Scientist: The target is a Halobacteriales protein of the haloacid dehalogenase superfamily, subfamily IA.

Target sequence: MYDAVIFDNDGVLTYLTEIDVLERAIETTFGEFGVADPPAEDIEALHHLTIDDLEAVADSYGFDPAAFWRRRDRNAALAQQAEIRAGRKPAFDDVDVLDGLDVPVGVVSNNQAELVAYVVDYYGLDAVDVAIGRQPTLSGLRTKKPDPSMIETVRSRLGVDEPLYVGDSQSDIVAADRAGIDSAFVRRSHRRDAELSTPATHEIEDLRGLPELVEAGE

Starting nanobody, numbered sequentially along the chain: EVQLVESGGGVVQPGGSLRLSCAASGFTFSDAFLYWYRQAAGIERELIASIGLLGRTKYVDSVKGRFTISRDNSENTMYLQMNSLRAEDTGLYYCASGSPGEVVFGPSDPAYWGQGTLVTVSS

Predicted starting complex, target first:
């Protein structure tokens, strides 16, 4: 029996953000650091959330990587908040399922911590007991999924032993496996053709499949 | 350095009102979830109210309709208006804050805490 459910955000609770939005946030950050019209290659490198790409780009321009990344994440969070307010990054219509699960609920996301808190508040996700996203630091980049650290933190903060982790990507399933907990893969339309090298414990079409899993005690 | 400083506690008769304030500094106040906890003597602290960055509020049943949490981002200050106070509301009241982007509601502790302000409801 699962004693909690922990959710990814992007592609599970809310729709994905359009890549152009995130890339424009990176362009804005370059401009704030004195670089107009950065090469597309540098923008793309900073989209991938890797510390190696960040350090390489920062070194080539002489930026402090931590300062640049903190600003880059702030700009990305603000841009995504604007998309939410405009209706372009909505919650999925099945998030109401969270209200009926009768176990503690957590959220873990590789998206900016500021954006995750905004999602919980904006969409009124009142069932959520603990939510964390990626901190805008070099340490945050090192500990993002598929690293199990954020899942382990939420498990500890919820005070539970056997949570079910719900995600829509390979990094979600790997992170759950590394944390030693079961997973449910949500095969949303944007993941129709996804292939998992590490299999999930369960596969569901959408969140409406969760109540029966939680009641079955797996 | 993060600081949360409560004020406004005191002695009040049953049915009375108090307004608590929590002045915050050292973090981006507008990006944080904010909380009031209380602790009666010999009991664990309990979360009683929370307010999100957009102003969405949550309350435990024992205070719903009597307490109102609010925030003023321009003054980096959170408030708790307590009306229709009862003897069981007596305790030490703490303000608390998550790190920017953290949401905590339940048994886990937020990242930052004030020192508390005492509220005594006595006839």
């Amino acid at each position: 029996m699962y004693d909690a459910v922990i959710f990814d955000n992007d592609g599970v609770l809310t729709y994905l953000t359009e890549i152009d939005v995130l890339e424009r946030a990176i362009e804005t950050t370059f401009g704030e650091f004195g670089v107009a019209d950065p090469p597309a290659e540098d923008i793309e490198a900073l989209h991938h959330l890797t510390i190696d790409d960040l350090e390489a780009v920062a070194d080539s321009y002489g930026f402090d990587p931590a300062a640049f990344w903190r600003r880059r994440d702030r700009n990305a969070a603000l841009a995504q908040q604007a998309e939410i307010r405009a209706g372009r990054k909505p919650a999925f219509d099945d998030v109401d399922v969270l209200d009926g699960l009768d176990v503690p609920v957590g959220v873990v996301s590789n998206n900016q911590a500021e954006l995750v808190a905004y999602v919980v508040d904006y969409y009124g996700l009142d069932a959520v007991d603990v939510a964390i996203g990626r901190q805008p630091t070099l340490s945050g980049l090192r500990t993002k999924k598929p690293d199990p650290s954020m899942i382990e933190t939420v498990r500890s903060r919820l005070g539970v032993d056997e949570p079910l982790y719900v995600g829509d990507s390979q990094s979600d399933i790997v992170a759950a496996d590394r944390a030693g907990i079961d997973s449910a893969f949500v095969r949303r339309s944007h993941r129709r053709d996804a292939e998992l090298s590490t299999p999930a414990t369960h596969e569901i079409e959408d969140l409406r499949g969760l109540p029966e899993l939680v009641e079955a005690g797996e | 350095e993060v600081q949360l400083v409560e004020s406004g506690g005191g002695v009040v008769q049953p049915g009375g009102s108090l307004r608590l304030s929590c002045a915050a500094s050292g973090f981006t106040f507008s990006d944080a979830f904010l909380y009031w906890y209380r602790q009666a003597a010999g009991i664990e602290r309990e979360l009683i109210a929370s307010i999100g960055l957009l102003g969405r509020t949550k309350y435990v049943d024992s205070v719903k309709g009597r307490f109102t949490i609010s925030r003023d981002n321009s003054e980096n200050t959170m408030y708790l208006q307590m009306n229709s106070l009862r003897a069981e509301d007596t305790g030490l009241y703490y303000c608390a804050s998550g790190s920017p982007g953290e949401v905590v509601f339940g048994p886990s502790d937020p990242a930052y805490w004030g020192q508390g302000t005492l509220v005594t409801v006595s006839s």

All structures and binding outcomes here are a model's predictions, not laboratory measurements.

What happens with tyrosine in place of the nanobody's Phe33 and Phe105, and isoleucine in place of Gly106 and Pro110?

Colleague: That mutant is far less likely to bind, by the model. In the parent, Phe33 rests against target Ala117 and Asp121, and Phe105 pairs backbones with target Asp129. The mutant cannot be placed reliably, so no single change can be blamed.

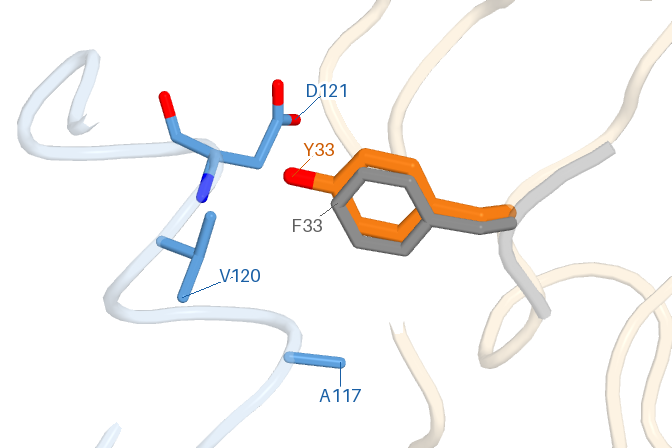
Tyrosine (orange) in place of Phe33 (gray), with target Ala117, Val120 and Asp121 (blue). These views use one predicted model apiece and draw its polar contacts as dashes; only those that persist from model to model count as bonds in the text.

Scientist: And tyrosine in place of Val104, in CDR3?

Colleague: The predicted chance of binding is about the same, so the parent stays. Valine only grazes target Asp129 and Arg157. Tyrosine lies against Arg157 and hydrogen-bonds to it, without evident benefit.

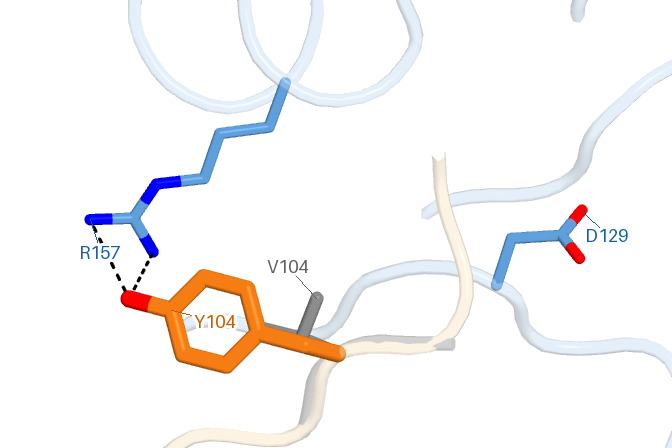
Tyrosine in place of Val104, beside target Asp129 and Arg157.

Scientist: What about alanine in place of Gly101?

Colleague: The model makes it less likely to bind. Glycine skims the target helix around Ala113 and Glu114, and the added methyl presses on both. The loop may need glycine's small size or backbone freedom.

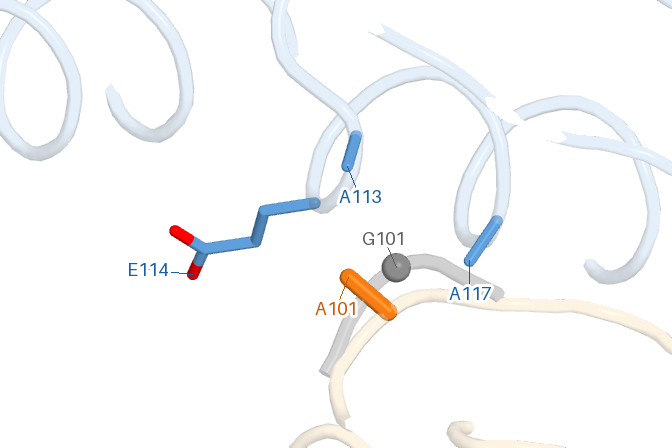
Alanine in place of Gly101, with target Ala113, Glu114 and Ala117.

Scientist: In CDR2, lysine in place of Gly52 and tyrosine in place of Arg56?

Colleague: Binding becomes much less likely, and the model finds no dependable pose. Tyrosine cannot reproduce Arg56's salt bridge to target Asp126, and lysine may crowd the spot where Gly52 brushes target Asp121. Either could be responsible.

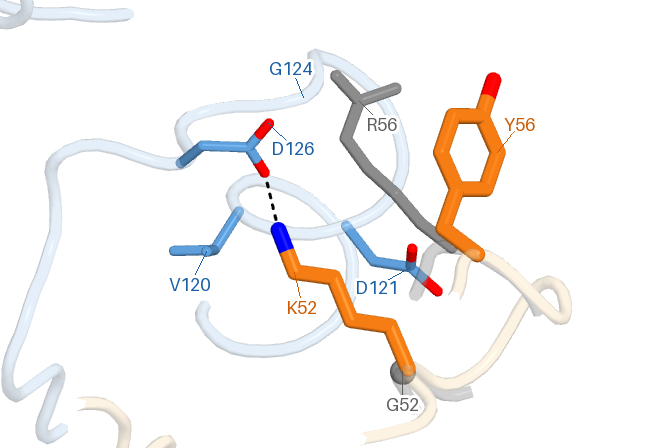
Tyrosine in place of Arg56 and lysine in place of Gly52, near target Asp121, Gly124 and Asp126.

Scientist: Suppose we put tryptophan in place of Gly101, Val103 and Pro107, and tyrosine in place of Phe105?

Colleague: This one is predicted to be less likely to bind. The backbone bonds to target Asp129 and Ala131 survive, and the tryptophans reach target Pro136, Val128 and Pro104. But position 103 leaves target Ala117, and binder Asp31 and Ser108 lose their contacts, suggesting that the bulk shifts the nanobody.

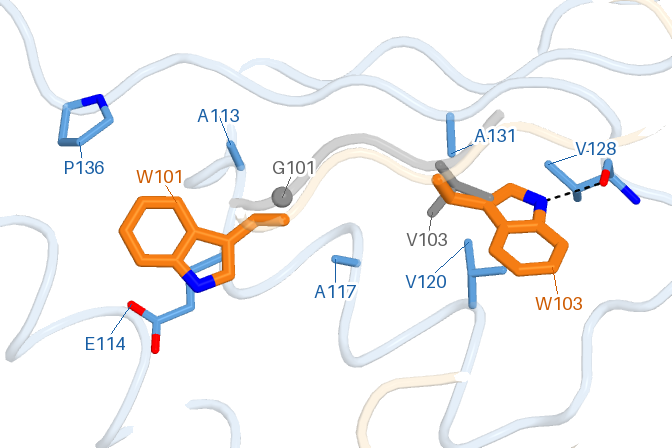
Tryptophan in place of Val103 and Gly101, with target Glu114, Val120, Val128 and Pro136.

Scientist: How does threonine in place of Asp31, in CDR1, fare?

Colleague: It is more likely to bind, by the model, and becomes the parent. Aspartate forms a salt bridge with target Arg74 but sits near the negative Glu114 of the target. Neutral threonine gives up the bridge and settles against Glu114, so easing repulsion probably outweighs the loss.

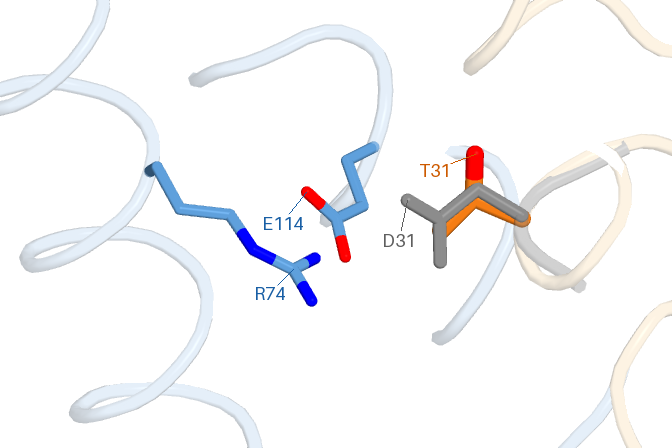
Threonine in place of Asp31, with target Arg74 and Glu114.

Scientist: And tyrosine in place of Gly52, with isoleucine in place of Gly101?

Colleague: The predicted likelihood of binding falls sharply. Both glycines lie close to the target helix running through Ala113 and Asp121, where large side chains may not fit. With no trustworthy pose, that remains an inference.

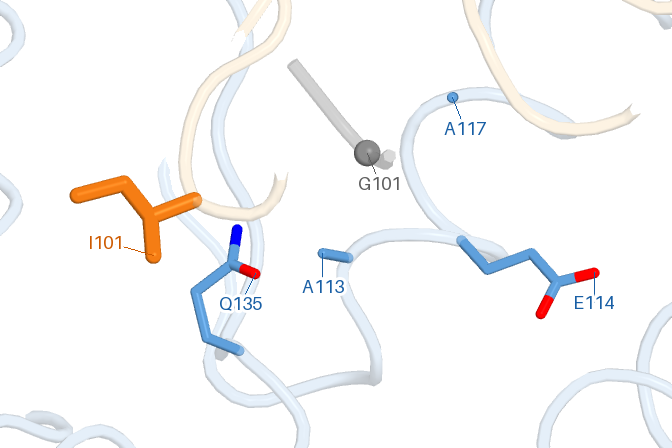
Isoleucine in place of Gly101, overlaid on the parent's pose, near target Ala113, Glu114, Ala117 and Gln135.

Scientist: What of tyrosine in place of Phe33, lysine in place of Leu54, serine in place of Gly101 and isoleucine in place of Val104?

Colleague: The model rates it far less likely to bind and cannot position it with confidence. The parent's Phe33 and Leu54 cover target Ala117, Tyr118, Asp121 and Tyr122. More polar replacements might suit that largely nonpolar patch poorly, but the changes cannot be separated.

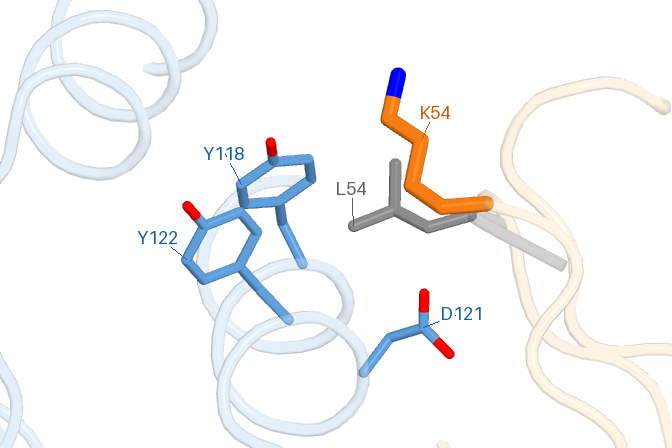
Lysine in place of Leu54, with target Tyr118, Asp121 and Tyr122.

Scientist: How about alanine in place of Leu54 and arginine in place of Lys58?

Colleague: Binding is far more likely, by the model, and both changes enter the parent. Alanine keeps leucine's contacts with target Tyr118, Asp121 and Tyr122. Where lysine hydrogen-bonds to the backbone of target Asp126, arginine forms a salt bridge with its side chain. The backbones of binder Gly55 and Arg56 also gain hydrogen bonds to Asp121. Perhaps the smaller residue lets CDR2 sit closer, though neither change is tested alone.

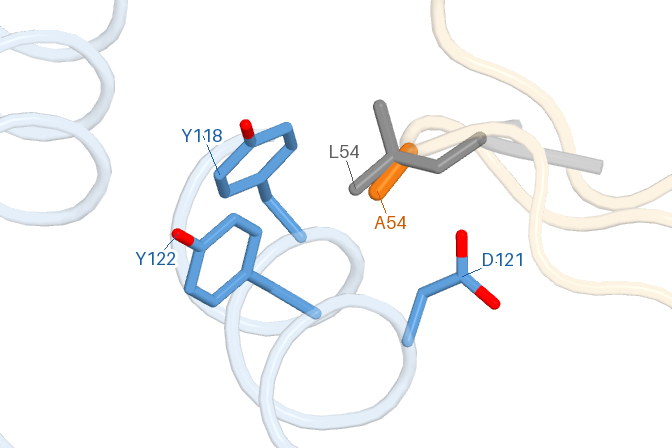
Alanine in place of Leu54, with target Tyr118, Asp121 and Tyr122.

Scientist: Next, arginine in place of Ser99 and isoleucine in place of Gly106?

Colleague: That pair leaves the nanobody much less likely to bind in the prediction. Ser99 has no lasting contact, whereas arginine brings positive charge near target Arg157. Isoleucine pushes against target Val130 and Leu158, which glycine only skims. Repulsion or crowding could contribute.

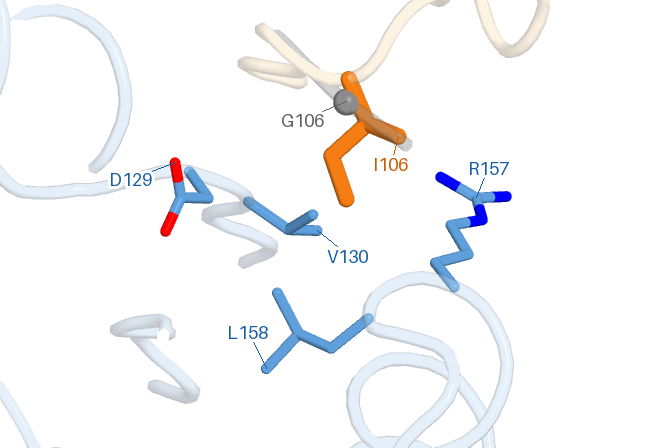
Isoleucine in place of Gly106, with target Asp129, Val130, Arg157 and Leu158.

Scientist: And tyrosine in place of Gly55, with glutamate in place of Ser108?

Colleague: By the model, it is less likely to bind. Position 55 keeps its backbone bond to target Asp121. Serine's packing and hydrogen bond with target Arg157 disappear, and glutamate finds no steady partner despite its complementary charge, which may explain the decline.

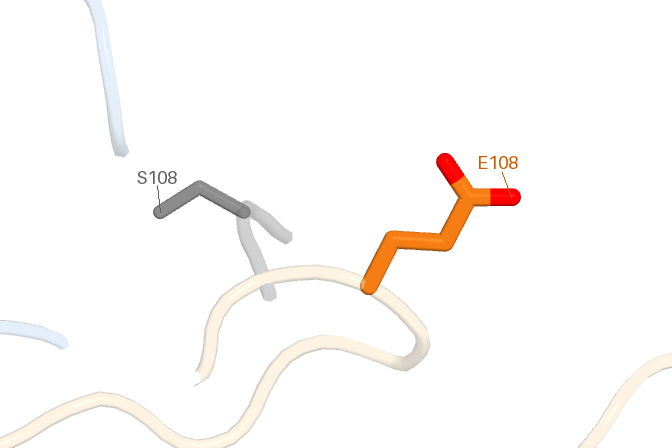
Glutamate in place of Ser108, with the parent overlaid on the mutant's pose and no target residue near enough to draw.

Scientist: What does tyrosine in place of Glu102 do?

Colleague: It makes predicted binding far less likely. The ring lies on target Ile132 and Thr153, but the salt bridge to target Arg157 goes, as does packing by binder Pro107 and Ser108. That charge pair seems to anchor CDR3.

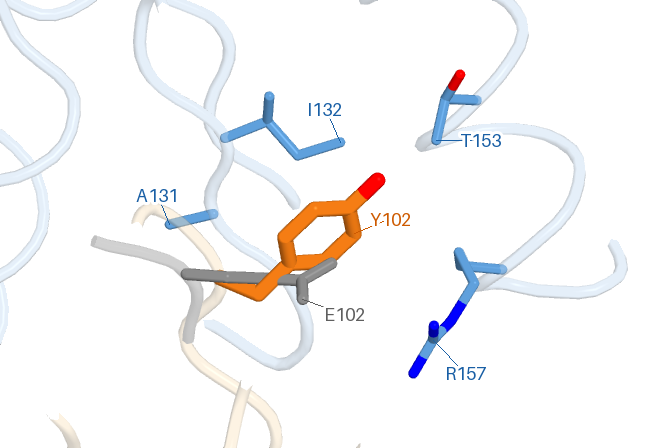
Tyrosine in place of Glu102, with target Ile132, Thr153 and Arg157.

Scientist: What about leucine in place of Ala54 and Val103, histidine in place of Val104 and tryptophan in place of Ser108?

Colleague: The model finds this much less likely to bind. Leu103 keeps the backbone bond to target Ala131 but leaves Ala117, while the histidine and tryptophan lean on target Arg157. In CDR2, the bonds from Gly55 and Arg56 to target Asp121 vanish, along with Arg58's salt bridge. That fits a need for a small residue at 54, without proving it.

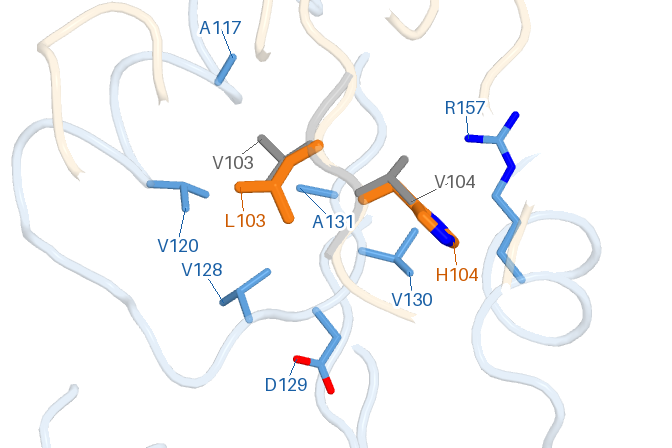
Leucine in place of Val103 and histidine in place of Val104, with target Ala117, Val120, Ala131 and Arg157.

Scientist: And arginine in place of Ser99, threonine in place of Val104, tyrosine in place of Phe105 and valine in place of Asp109?

Colleague: This mutant is more likely to bind, by the model, and takes over as parent. Tyr105 keeps the backbone bond to target Asp129 and adds packing there. Thr104 merely grazes that residue, and position 109 still has no stable contact. Arg99 again approaches target Arg157, and Ser108 loses packing, so the contacts do not really explain the gain. Since Arg99 is tolerated here, Ile106 looks the likelier problem in their earlier pairing.

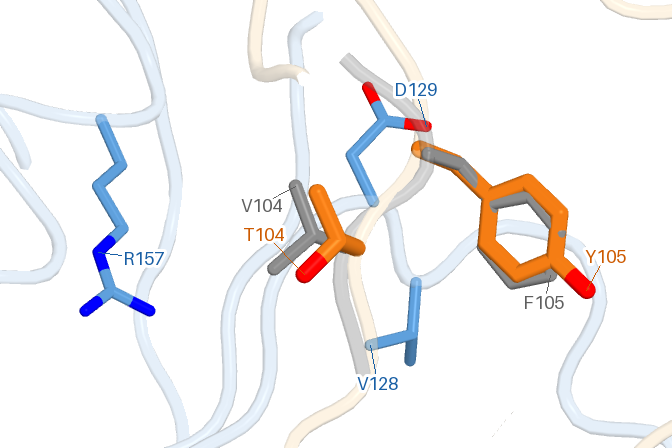
Tyrosine in place of Phe105 and threonine in place of Val104, with target Val128, Asp129 and Arg157.

Scientist: How do arginine in place of Ala54 and serine in place of Gly106 fare?

Colleague: Together they make binding far less likely in the model. Arg54 retains alanine's contacts but comes near the positive Arg85 of the target, and binder Arg58 loses its hold on target Asp126. Serine, like glycine, hardly reaches target Asp129, so suspicion falls more on the arginine, though it is not isolated.

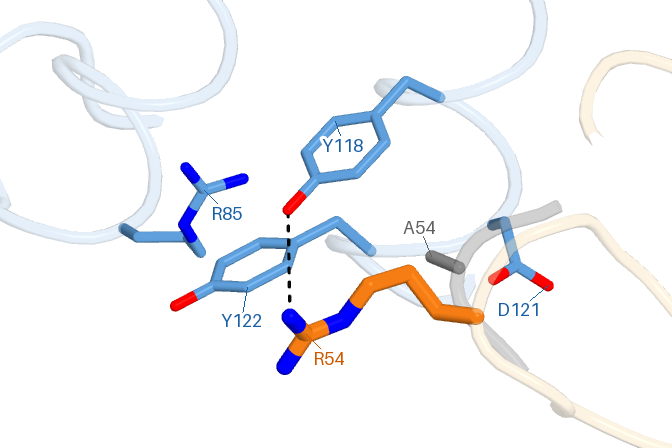
Arginine in place of Ala54, with target Arg85, Tyr118, Asp121 and Tyr122.

Scientist: Suppose phenylalanine goes in place of Leu53 and isoleucine in place of Pro107?

Colleague: The computed chance of binding drops steeply. Both keep the old contacts, with Phe53 adding target Gln81 and Glu114, and Ile107 adding target Pro104. Binder Tyr105 loses its packing on target Asp129, but that hardly accounts for so large a fall.

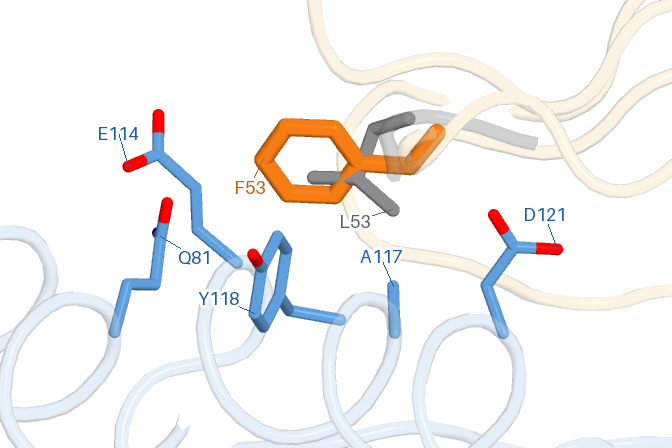
Phenylalanine in place of Leu53, with target Gln81, Glu114, Ala117 and Tyr118.

Scientist: And tyrosine in place of Gly101?

Colleague: It is far less likely to bind, by the model. The ring lies against target Ala113 and Glu114, while binder Thr31 loses contact with Glu114. As with alanine, filling this gap appears to cost more than it gives.

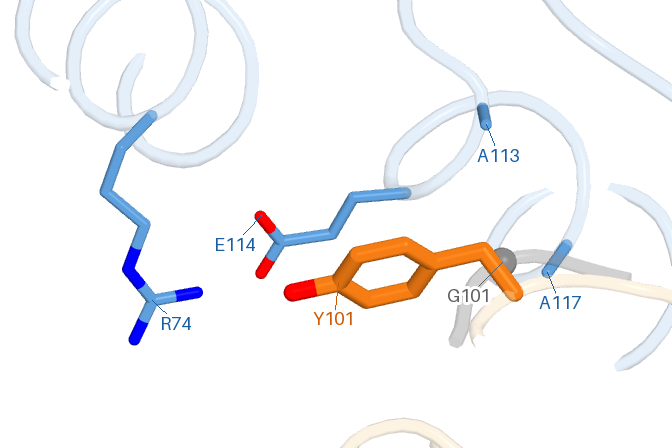
Tyrosine in place of Gly101, with target Arg74, Ala113, Glu114 and Ala117.

Scientist: Which design comes out best overall?

Colleague: The current parent, carrying Thr31, Ala54, Arg58, Arg99, Thr104, Tyr105 and Val109. The model is confident of its interface and finds it far more likely to bind than the starting nanobody.

Its sequence: EVQLVESGGGVVQPGGSLRLSCAASGFTFSTAFLYWYRQAAGIERELIASIGLAGRTRYVDSVKGRFTISRDNSENTMYLQMNSLRAEDTGLYYCASGRPGEVTYGPSVPAYWGQGTLVTVSS

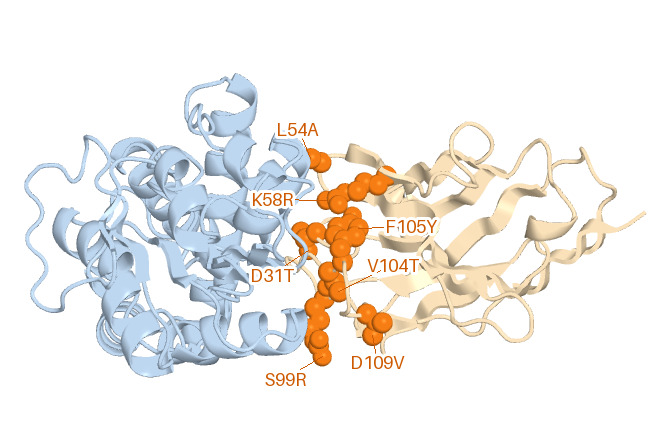
The whole complex, with the target pale blue, the nanobody pale orange and side chains that differ from the start as orange spheres.

Scientist: So what does this target want from a binder?

Colleague: The predictions favor a CDR2 whose backbone, from 53 to 56, hydrogen-bonds to target Asp121, with arginines at 56 and 58 pairing with target Asp126. Along the target helix, they favor neutral threonine at 31, nonpolar Phe33 and Leu53, and a small residue at 54.

In CDR3, they favor an acid at 102 for target Arg157, compact valine at 103 and an aromatic at 105, the latter two pairing backbones with target Ala131 and Asp129. Binder Pro107 and Ser108 meet target Leu158 and Arg157.

They argue against replacing Gly101 or removing the acid at 102. Less certainly, because those changes come in combinations, they disfavor bulk at 52 and 106 and positive charge at 54. Larger side chains often touch more of this target without making predicted binding more likely.